# A nanobody against Boletales malate dehydrogenase

The binder covers a patch of strands and neighbouring loops on malate dehydrogenase from Boletales. The surface mixes nonpolar side chains with amides, charges of both signs and accessible backbone.

Target sequence: MFRLVALTTAALAVAWTTTSPSSMSCDLSDARIQVPANQTQLVAPDYAPRYVGIAVGTQNYTCNATSSTYSLAGAVADIIDSSCLYGTFAFNDAPAIMYEAWKNTDEQATPQQVIAALNELPVLSVLGQHYYVPNPSGSGVSPKWDFTSSGANKGNANAYMIGAKVGDIESPDSQTNIDSLMVKNIQGELADLVFRVENNGGQPPASCSAGEAQNITVRYVSQYWFFGGSARD

Starting nanobody: QVQLQESGGGLVQPGGSLRLSCAASGFPLSEYDMRWYRQAPGEEREFVAFINDNGDATNYADSVKGRFTISRDNGKNTLYLQMNSLKPEDTAVYFCVAYSDSRIVSWGQGTQVTVSS

Predicted structure:
């Protein structure tokens, strides 16, 4: 398993770099998200995404002493543009490969530094960041994808999405891997729908007690698909 | 302990309207995402509508989009489904369901809706 992941990392990087980059665009017009057939919570659009990126970061949890379980308090992640991997075998494997690198690295390294050290990958650009903000309509927190400060949308103040979860299904190996999500826009112009899929890590320990760490971060890597929206790059 | 009770079903003519209610007891509805499902005789259970815990996001099956409206009143601990422009194909038993993330916490008992001339 660990040794096999290292071999696929090298093969993925080599395969990507041996294609003709000038003849291969980062075109997503033929890309379609695939969701499990035997469920109704995630409904795949029949049209192409505007962005596909890989989040490298953490899920952040707070211990709920009453339930003795961790509750999601937020996330912090860089969104790495993976659109130019589409159509290669690396597209499907990159999240797991990046997770293996991310989980094994020093806490002081940034996500971008870890990914750059995967010698077989080109320098991948940053689309933006993912983090949580206060819910615009009330109490609690909401997920945000913020492309206003990075990449092609830099300087466009409307190139963000604050969302609300509308679909939630378990990932394979659900004790380790966070759920796959469908998220609908409640504010911003970046996208109408965002999906989280190809999840690696991010689940908290099964329980917590009052004597244990009250706030924790758990590393994860997931693939995000962004559909619709009115923001232009 | 955690109970959901639907009401408001009945017989209605095509083009008519009904409003279903789902009253929760034993827990605050405000802590849960809510869905309506329906099941016609001999068919599998079908998703109808979704509303999140604070009511700021909704989603609908394509077959009901534009005709049905899901809503919630957390102060009354009640979920609603307003059904307009009803068609014979909407005939089914309708269930409300409470979710915590991907996990079902409770199902309602169901209420029959029949659309027939």
């Amino acid at each position: 398993m660990f040794r096999l992941v290292a071999l696929t990392t090298a093969a993925l990087a080599v395969a990507w770099t041996t294609t003709s980059p000038s003849s291969m665009s980062c075109d997503l017009s033929d890309a379609r998200i695939q969701v499990p057939a035997n469920q109704t919570q995630l409904v795949a659009p029949d049209y192409a995404p505007r962005y596909v990126g890989i989040a490298v970061g953490t899920q952040n949890y707070t211990c709920n002493a009453t339930s003795s379980t961790y509750s999601l308090a937020g996330a912090v992640a860089d969104i790495i543009d993976s659109s130019c991997l589409y159509g290669t075998f690396a597209f499907n494997d990159a999240p797991a490969i990046m997770y293996e690198a991310w989980k094994n690295t020093d806490e002081q390294a940034t996500p971008q530094q870890v990914i750059a050290a995967l010698n077989e990958l080109p320098v991948l650009s940053v689309l933006g960041q993912h983090y949580y903000v206060p819910n615009p309509s009330g109490s609690g927190v909401s997920p945000k994808w913020d492309f206003t400060s990075s990449g092609a949308n830099k300087g466009n103040a409307n190139a963000y999405m604050i969302g609300a979860k509308v679909g939630d299904i378990e990932s394979p190996d659900s004790q380790t891997n966070i759920d796959s999500l469908m998220v609908k826009n409640i504010q911003g112009e970046l996208a109408d729908l965002v999906f989280r899929v190809e999840n690696n890590g991010g689940q908290p320990p099964a329980s917590c007690s009052a004597g244990e760490a009250q706030n924790i971060t758990v590393r994860y890597v997931s693939q995000y698909w962004f559909f619709g929206g009115s923001a232009r790059d | 302990q955690v109970q959901l009770q639907e009401s408001g079903g009945g017989l209605v003519q095509p083009g008519g309207s009904l409003r279903l209610s789902c009253a929760a007891s034993g827990f605050p509805l405000s802590e849960y995402d809510m869905r309506w499902y329906r099941q016609a005789p001999g068919e599998e259970r079908e998703f109808v509508a979704f509303i999140n815990d604070n009511g700021d996001a909704t989603n609908y099956a394509d077959s009901v989009k534009g005709r049905f409206t899901i809503s919630r009143d957390n102060g009354k601990n009640t979920l609603y489904l307003q059904m307009n422009s009803l068609k014979p194909e909407d005939t089914a038993v309708y269930f409300c369901v409470a979710y915590s993330d991907s996990r079902i916490v409770s199902w309602g008992q169901g209420t029959q809706v029949t659309v027939s001339s």

All structures and binding effects described here are computed, not measured. Numbering is sequential along each chain and follows no antibody scheme.

At the start, the binder's Arg35 (CDR1) hydrogen-bonds to target Gln41. In CDR2, Phe50 rests on target Lys165 and Val166, Asp56 hydrogen-bonds to target Asn135, and Thr58 makes a backbone hydrogen bond to target Lys184. In CDR3, Asp101 forms a salt bridge with target Lys165, and Ser102 lies against target Asp168 and Ile169. Every mutation is made in the binder, on the best design so far, called the parent sequence.

## Variant 1

With leucine in place of Phe50, the binder likely ranks far below the parent sequence. Leucine stays hydrophobic but gives up the flat ring that covers target Lys165 and Val166. No reliable complex emerges, so there are no new contacts to explain the drop.

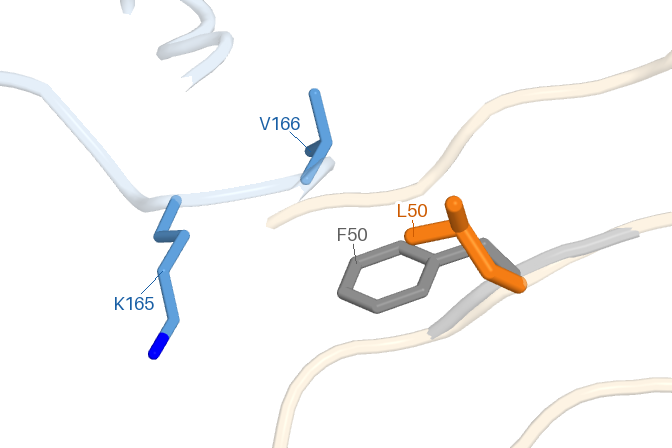
Leucine in place of Phe50, overlaid on the parent pose near target Lys165 and Val166, with the old side chain gray, the new one orange and target residues blue. Only one of the repeated predictions is pictured each time, with dashes for its possible hydrogen bonds; the discussion ignores those that don't recur across predictions.

## Variant 2

The variant with tyrosine in place of Arg35 and valine in place of Phe50 shows sharply reduced predicted binding. It removes both the arginine bonded to target Gln41 and the ring over target Val166. Its placement is uncertain, and this result alone cannot separate the two mutations.

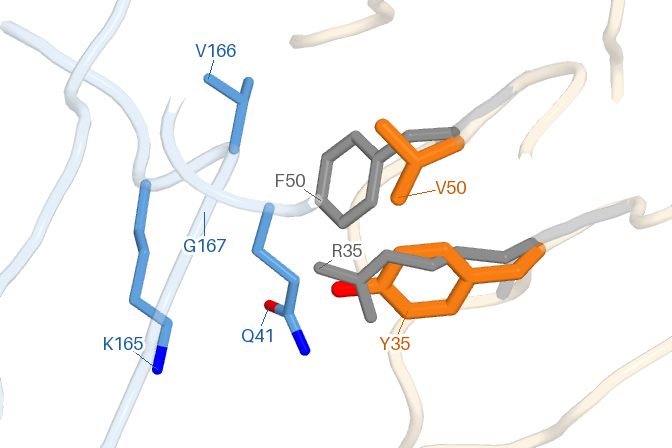
Tyrosine in place of Arg35 and valine in place of Phe50, overlaid on the parent pose near target Gln41, Lys165 and Val166.

## Variant 3

Provided it has aspartate in place of Arg35, alanine in place of Phe50 and threonine in place of Ser102, the binder's hold is expected to loosen greatly. The charge beside target Gln41 reverses, little side chain remains to cover target Val166, and a branched residue replaces the serine by target Ile169. Any of these could matter, and no dependable structure distinguishes them.

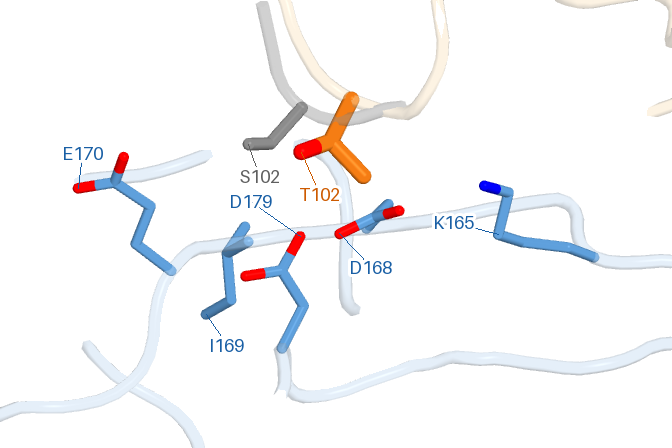
Threonine in place of Ser102, overlaid on the parent pose near target Asp168, Ile169 and Asp179.

## Variant 4

Flagging valine in place of Phe50: probably tighter than the parent sequence in the prediction. Valine keeps the contact with target Val166 and lets go of Lys165. Elsewhere, binder Tyr37 gains a hydrogen bond to target Thr40, and binder Phe47 settles against the same residue.

The compact side chain may let these neighbours approach, though shrinking alone is no explanation, since leucine fares so badly. Variant 2 differs from this one only by Tyr35, which implicates that mutation in its failure. Val50 is carried forward.

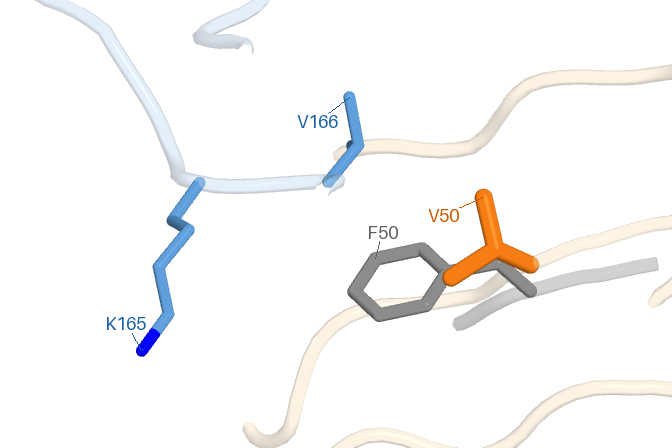
Valine in place of Phe50, beside target Lys165 and Val166.

## Variant 5

With asparagine in place of Arg35, arginine in place of Tyr99 and leucine in place of Asp101, the binder likely ranks far below the parent sequence. In the parent, Arg35 bonds to the backbone of target Thr40 and Val166, Tyr99 in CDR3 leans on target Gln41, and Asp101 pairs with target Lys165. Disturbing so much polar chemistry may be why no convincing complex forms.

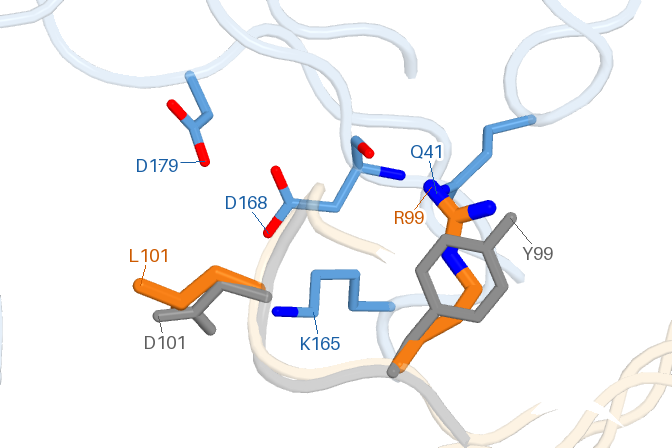
Leucine in place of Asp101 and arginine in place of Tyr99, overlaid on the parent pose near target Gln41, Lys165 and Asp168.

## Variant 6

The variant with leucine in place of Asn54 and asparagine in place of Asp101 shows much weaker computed binding. Binder Asn54, in CDR2, only grazes target Asn135 and Ser139, while neutralising Asp101 removes its salt bridge to target Lys165. The variant cannot be placed reliably, and the old contacts leave the cause open.

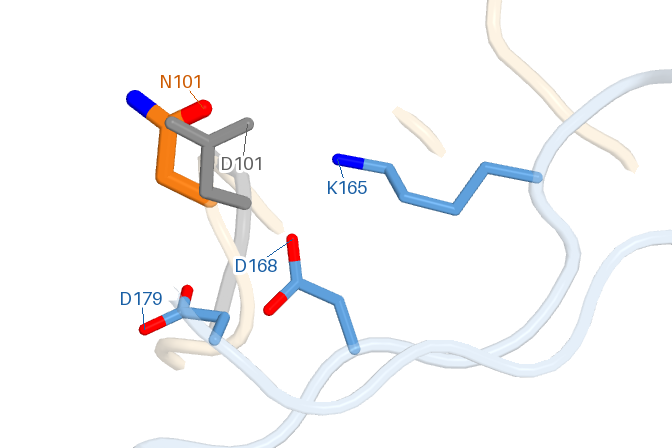
Asparagine in place of Asp101, overlaid on the parent pose near target Lys165, Asp168 and Asp179.

## Variant 7

Given glutamate in place of Asp56, leucine in place of Tyr99 and arginine in place of Ser102, the binder's hold is predicted to loosen severely. The acid bonded to target Asn135 lengthens, and the ring against target Gln41 disappears. Arginine might suit target Asp179, the serine's hydrogen-bond partner, in charge yet be too bulky. Without a trustworthy pose, that remains conjecture.

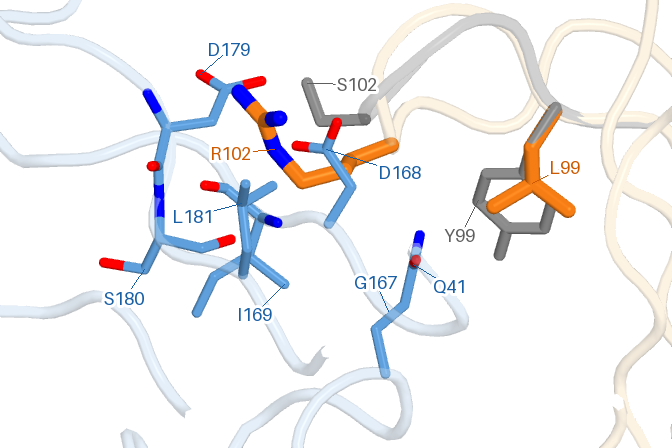
Arginine in place of Ser102 and leucine in place of Tyr99, overlaid on the parent pose near target Gln41, Asp168, Ile169 and Asp179.

## Variant 8

Flagging asparagine in place of Asp101 and alanine in place of Ser102: probably tighter than the parent sequence, as modelled. Asn101 trades the salt bridge to target Lys165 for a hydrogen bond and no longer holds a negative charge near target Asp168. Ala102 stays against target Asp168 and Ile169 but loses the serine's bond to target Asp179.

Relief of repulsion plausibly outweighs the losses. However, Asn101 also appears in variant 6, so the gain belongs to the pair. Both mutations are carried forward.

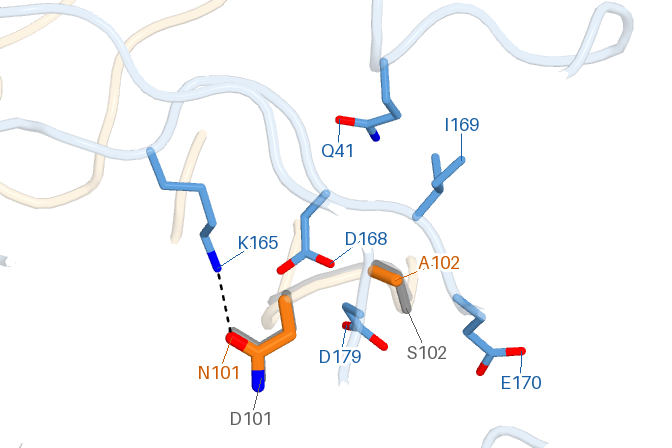
Alanine in place of Ser102 and asparagine in place of Asp101, beside target Lys165, Asp168, Ile169 and Asp179.

## Variant 9

With valine in place of Asn52, phenylalanine in place of Asp56 and threonine in place of Ala57, the binder likely falls far below the parent sequence. In the parent's CDR2, Asn52 and Ala57 only brush the strand around target Ala164. Phenylalanine cannot reproduce the aspartate's hydrogen bond to target Asn135, and the added bulk may crowd the strand, though no credible pose is available to check.

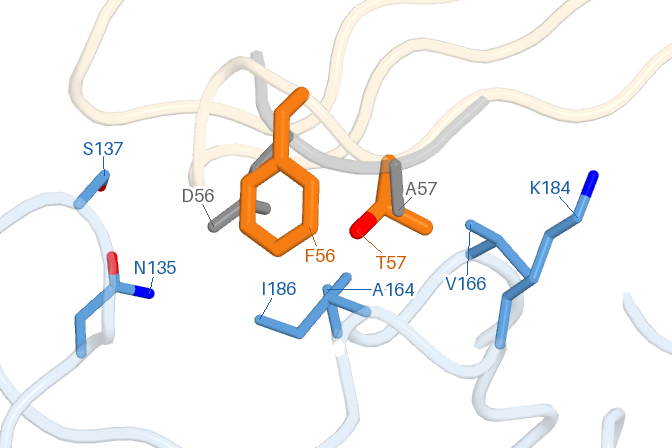
Phenylalanine in place of Asp56 and threonine in place of Ala57, overlaid on the parent pose near target Asn135, Ala164 and Ile186.

## Variant 10

The variant with isoleucine in place of Val50, phenylalanine in place of Tyr99 and aspartate in place of Asn101 shows reduced predicted binding. Ile50 still meets target Val166. Phe99, lacking the hydroxyl, loses the hydrogen bond and most of the contact with target Gln41. Asp101 restores the salt bridge to target Lys165 along with the like charge near Asp168, and binder Arg35 loses its bond to the backbone of target Thr40. The salt bridge apparently does not repay these combined costs.

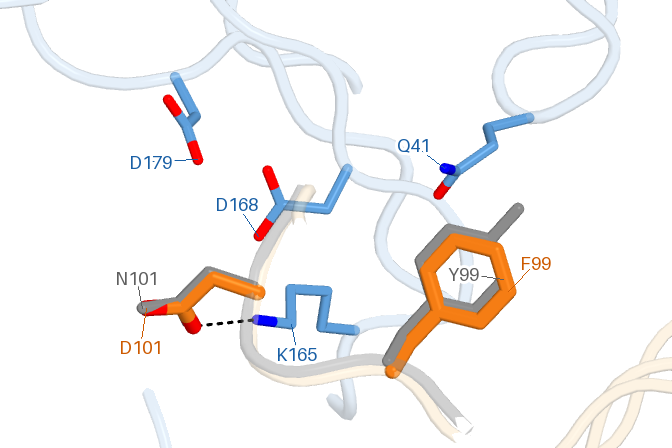
Aspartate in place of Asn101 and phenylalanine in place of Tyr99, beside target Gln41, Lys165 and Asp168.

## Variant 11

Provided lysine is present in place of Glu31, the binder's hold is expected to stay about the same. Neither side chain makes lasting contact with the target from this CDR1 position, which probably explains why a charge reversal is tolerated. The parent sequence keeps Glu31.

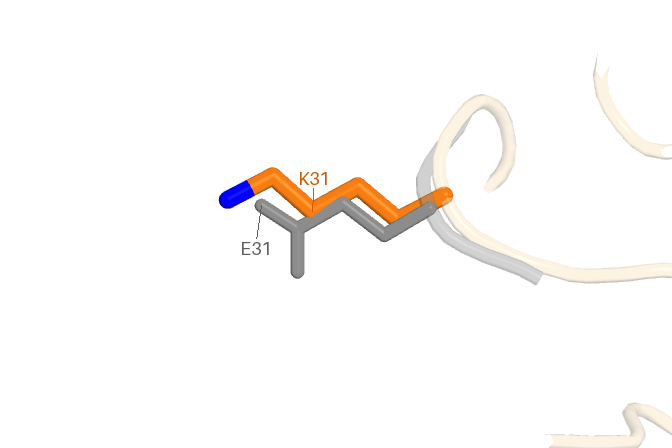
Lysine in place of Glu31, with no target residue near enough to draw.

## Variant 12

Flagging leucine in place of Asn54, glycine in place of Ala57 and proline in place of Ile104: probably tighter than the parent sequence, as computed. Leu54 rests against target Asn135, which the asparagine only skims. Gly57 lightly touches target Ala164 through Val166, and position 104 in CDR3 has no stable target contact before or after.

The wider interface shifts. Binder Asn52 gains a hydrogen bond to the backbone of target Lys165, binder Phe47 reaches target Gln41, and binder Asp33 comes near the like charge of target Asp168. Binder Arg35 loses its hydrogen bonds to target Thr40, Gln41 and Val166. Flexible glycine and rigid proline may reseat the loops, but no mutation is isolated. All three are carried forward, so Leu54 and Asn101, which fail together in variant 6, now coexist in a different background.

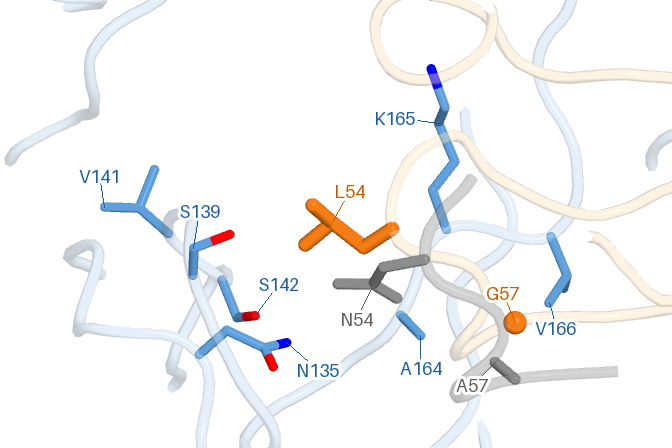
Leucine in place of Asn54 and glycine in place of Ala57, beside target Asn135, Ser139, Ala164 and Val166.

## Variant 13

With glutamate in place of Arg35, isoleucine in place of Val50 and asparagine in place of Asp56, the binder likely ranks far beneath the parent sequence. The charge against target Gln41 flips, the side chain near target Val166 grows, and the partner of target Asn135 turns neutral. The complex is too uncertain to assign blame.

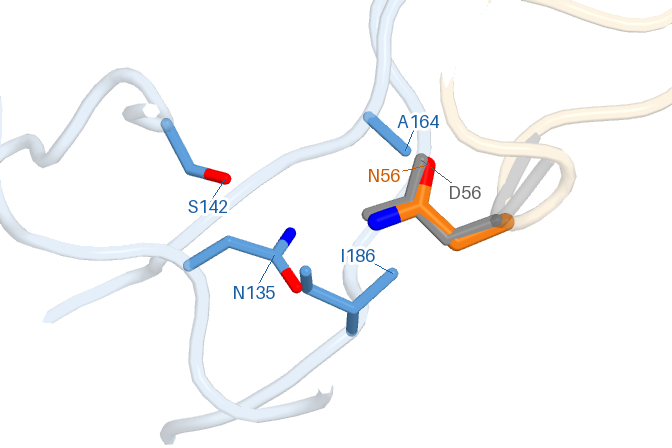
Asparagine in place of Asp56, overlaid on the parent pose near target Asn135, Ser142 and Ala164.

## Variant 14

The variant with tyrosine in place of both Arg35 and Asn101 shows greatly reduced modelled binding. In the parent, Arg35 lies against target Gln41, while Asn101 only just reaches target Lys165, Asp168 and Asp179. The new pose is unreliable. The result agrees with the earlier harm from Tyr35, so it says little about Tyr101.

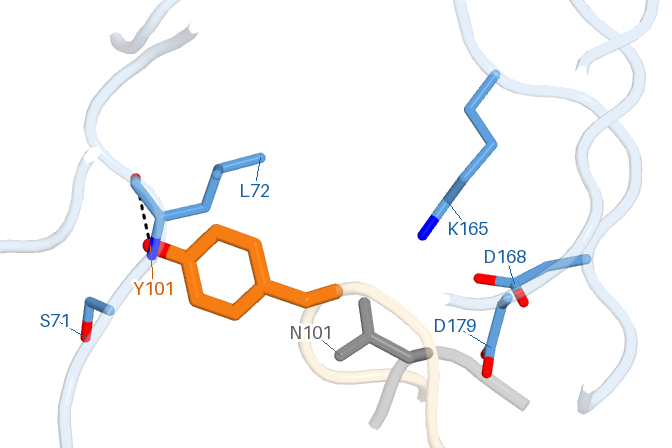
Tyrosine in place of Asn101, with target Ser71, Leu72, Lys165, Asp168 and Asp179.

## Variant 15

Given serine in place of Asp33, tyrosine in place of Arg35 and arginine in place of Thr58, the binder's hold is predicted to slacken drastically. Ser33 removes a like charge near target Asp168 but also CDR1's salt bridge to target Lys165. Thr58 bonds to target Lys184 through backbone, which arginine could in principle preserve. No clear pose results, and tyrosine beside target Gln41 is again a suspect.

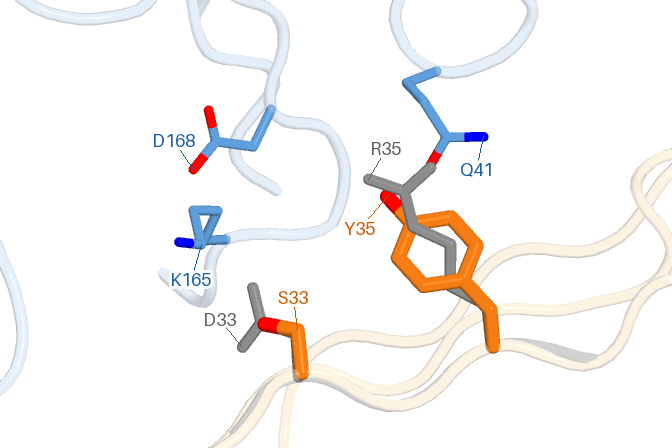
Tyrosine in place of Arg35 and serine in place of Asp33, overlaid on the parent pose near target Gln41, Lys165 and Asp168.

## Variant 16

Flagging serine in place of Asn52 and glutamate in place of Asp56: predicted to be far looser than the parent sequence. Asn52 bonds to the backbone of target Lys165, and Asp56 bonds to target Asn135 while touching Ala164. Both mutations keep polarity but alter reach, which may spoil hydrogen-bond geometry, although no dependable structure confirms this.

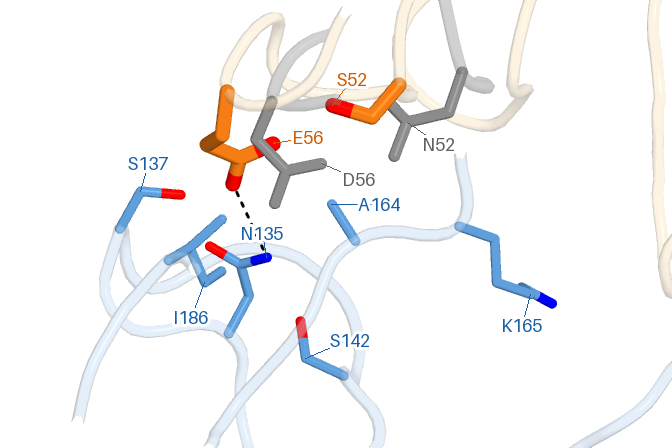
Glutamate in place of Asp56 and serine in place of Asn52, overlaid on the parent pose near target Asn135, Ala164 and Lys165.

## The resulting design

Variant 12 is the best overall, with a confidently modelled interface and a predicted rank far above the starting nanobody. It carries Val50, Leu54, Gly57, Asn101, Ala102 and Pro104.

Final sequence: QVQLQESGGGLVQPGGSLRLSCAASGFPLSEYDMRWYRQAPGEEREFVAVINDLGDGTNYADSVKGRFTISRDNGKNTLYLQMNSLKPEDTAVYFCVAYSNARPVSWGQGTQVTVSS

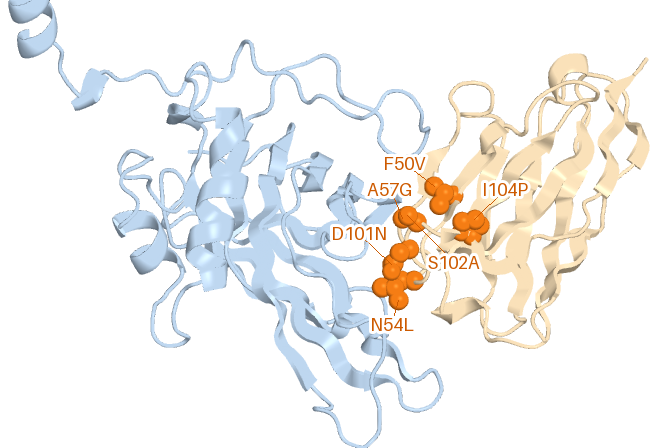
The final complex, with the target pale blue, the binder pale orange and side chains that differ from the start as orange spheres.

## What this target wants from a binder

The predictions favor well-matched polar partners along the target's strands. Binder Asp33 pairs with the charge of target Lys165 while binder Asn52 bonds to its backbone, and binder Thr58 makes a backbone bond to target Lys184. On the target's loops, Asn135 takes a hydrogen bond from binder Asp56 and nonpolar contact from Leu54. Target Gln41 sits against binder Arg35 and the framework ring of Phe47, and target Glu170 forms a salt bridge with binder Arg103.

They also favor compact side chains in the binder: valine at 50 near target Val166, and neutral asparagine at 101 together with alanine at 102, beside target Asp168 and Ile169.

They disfavor leucine at binder position 50 and tyrosine at 35. Every variant that replaces Arg35, Asn52, Asp56 or Tyr99 also ranks lower, though always with other mutations present, so the predictions favor leaving those residues in place.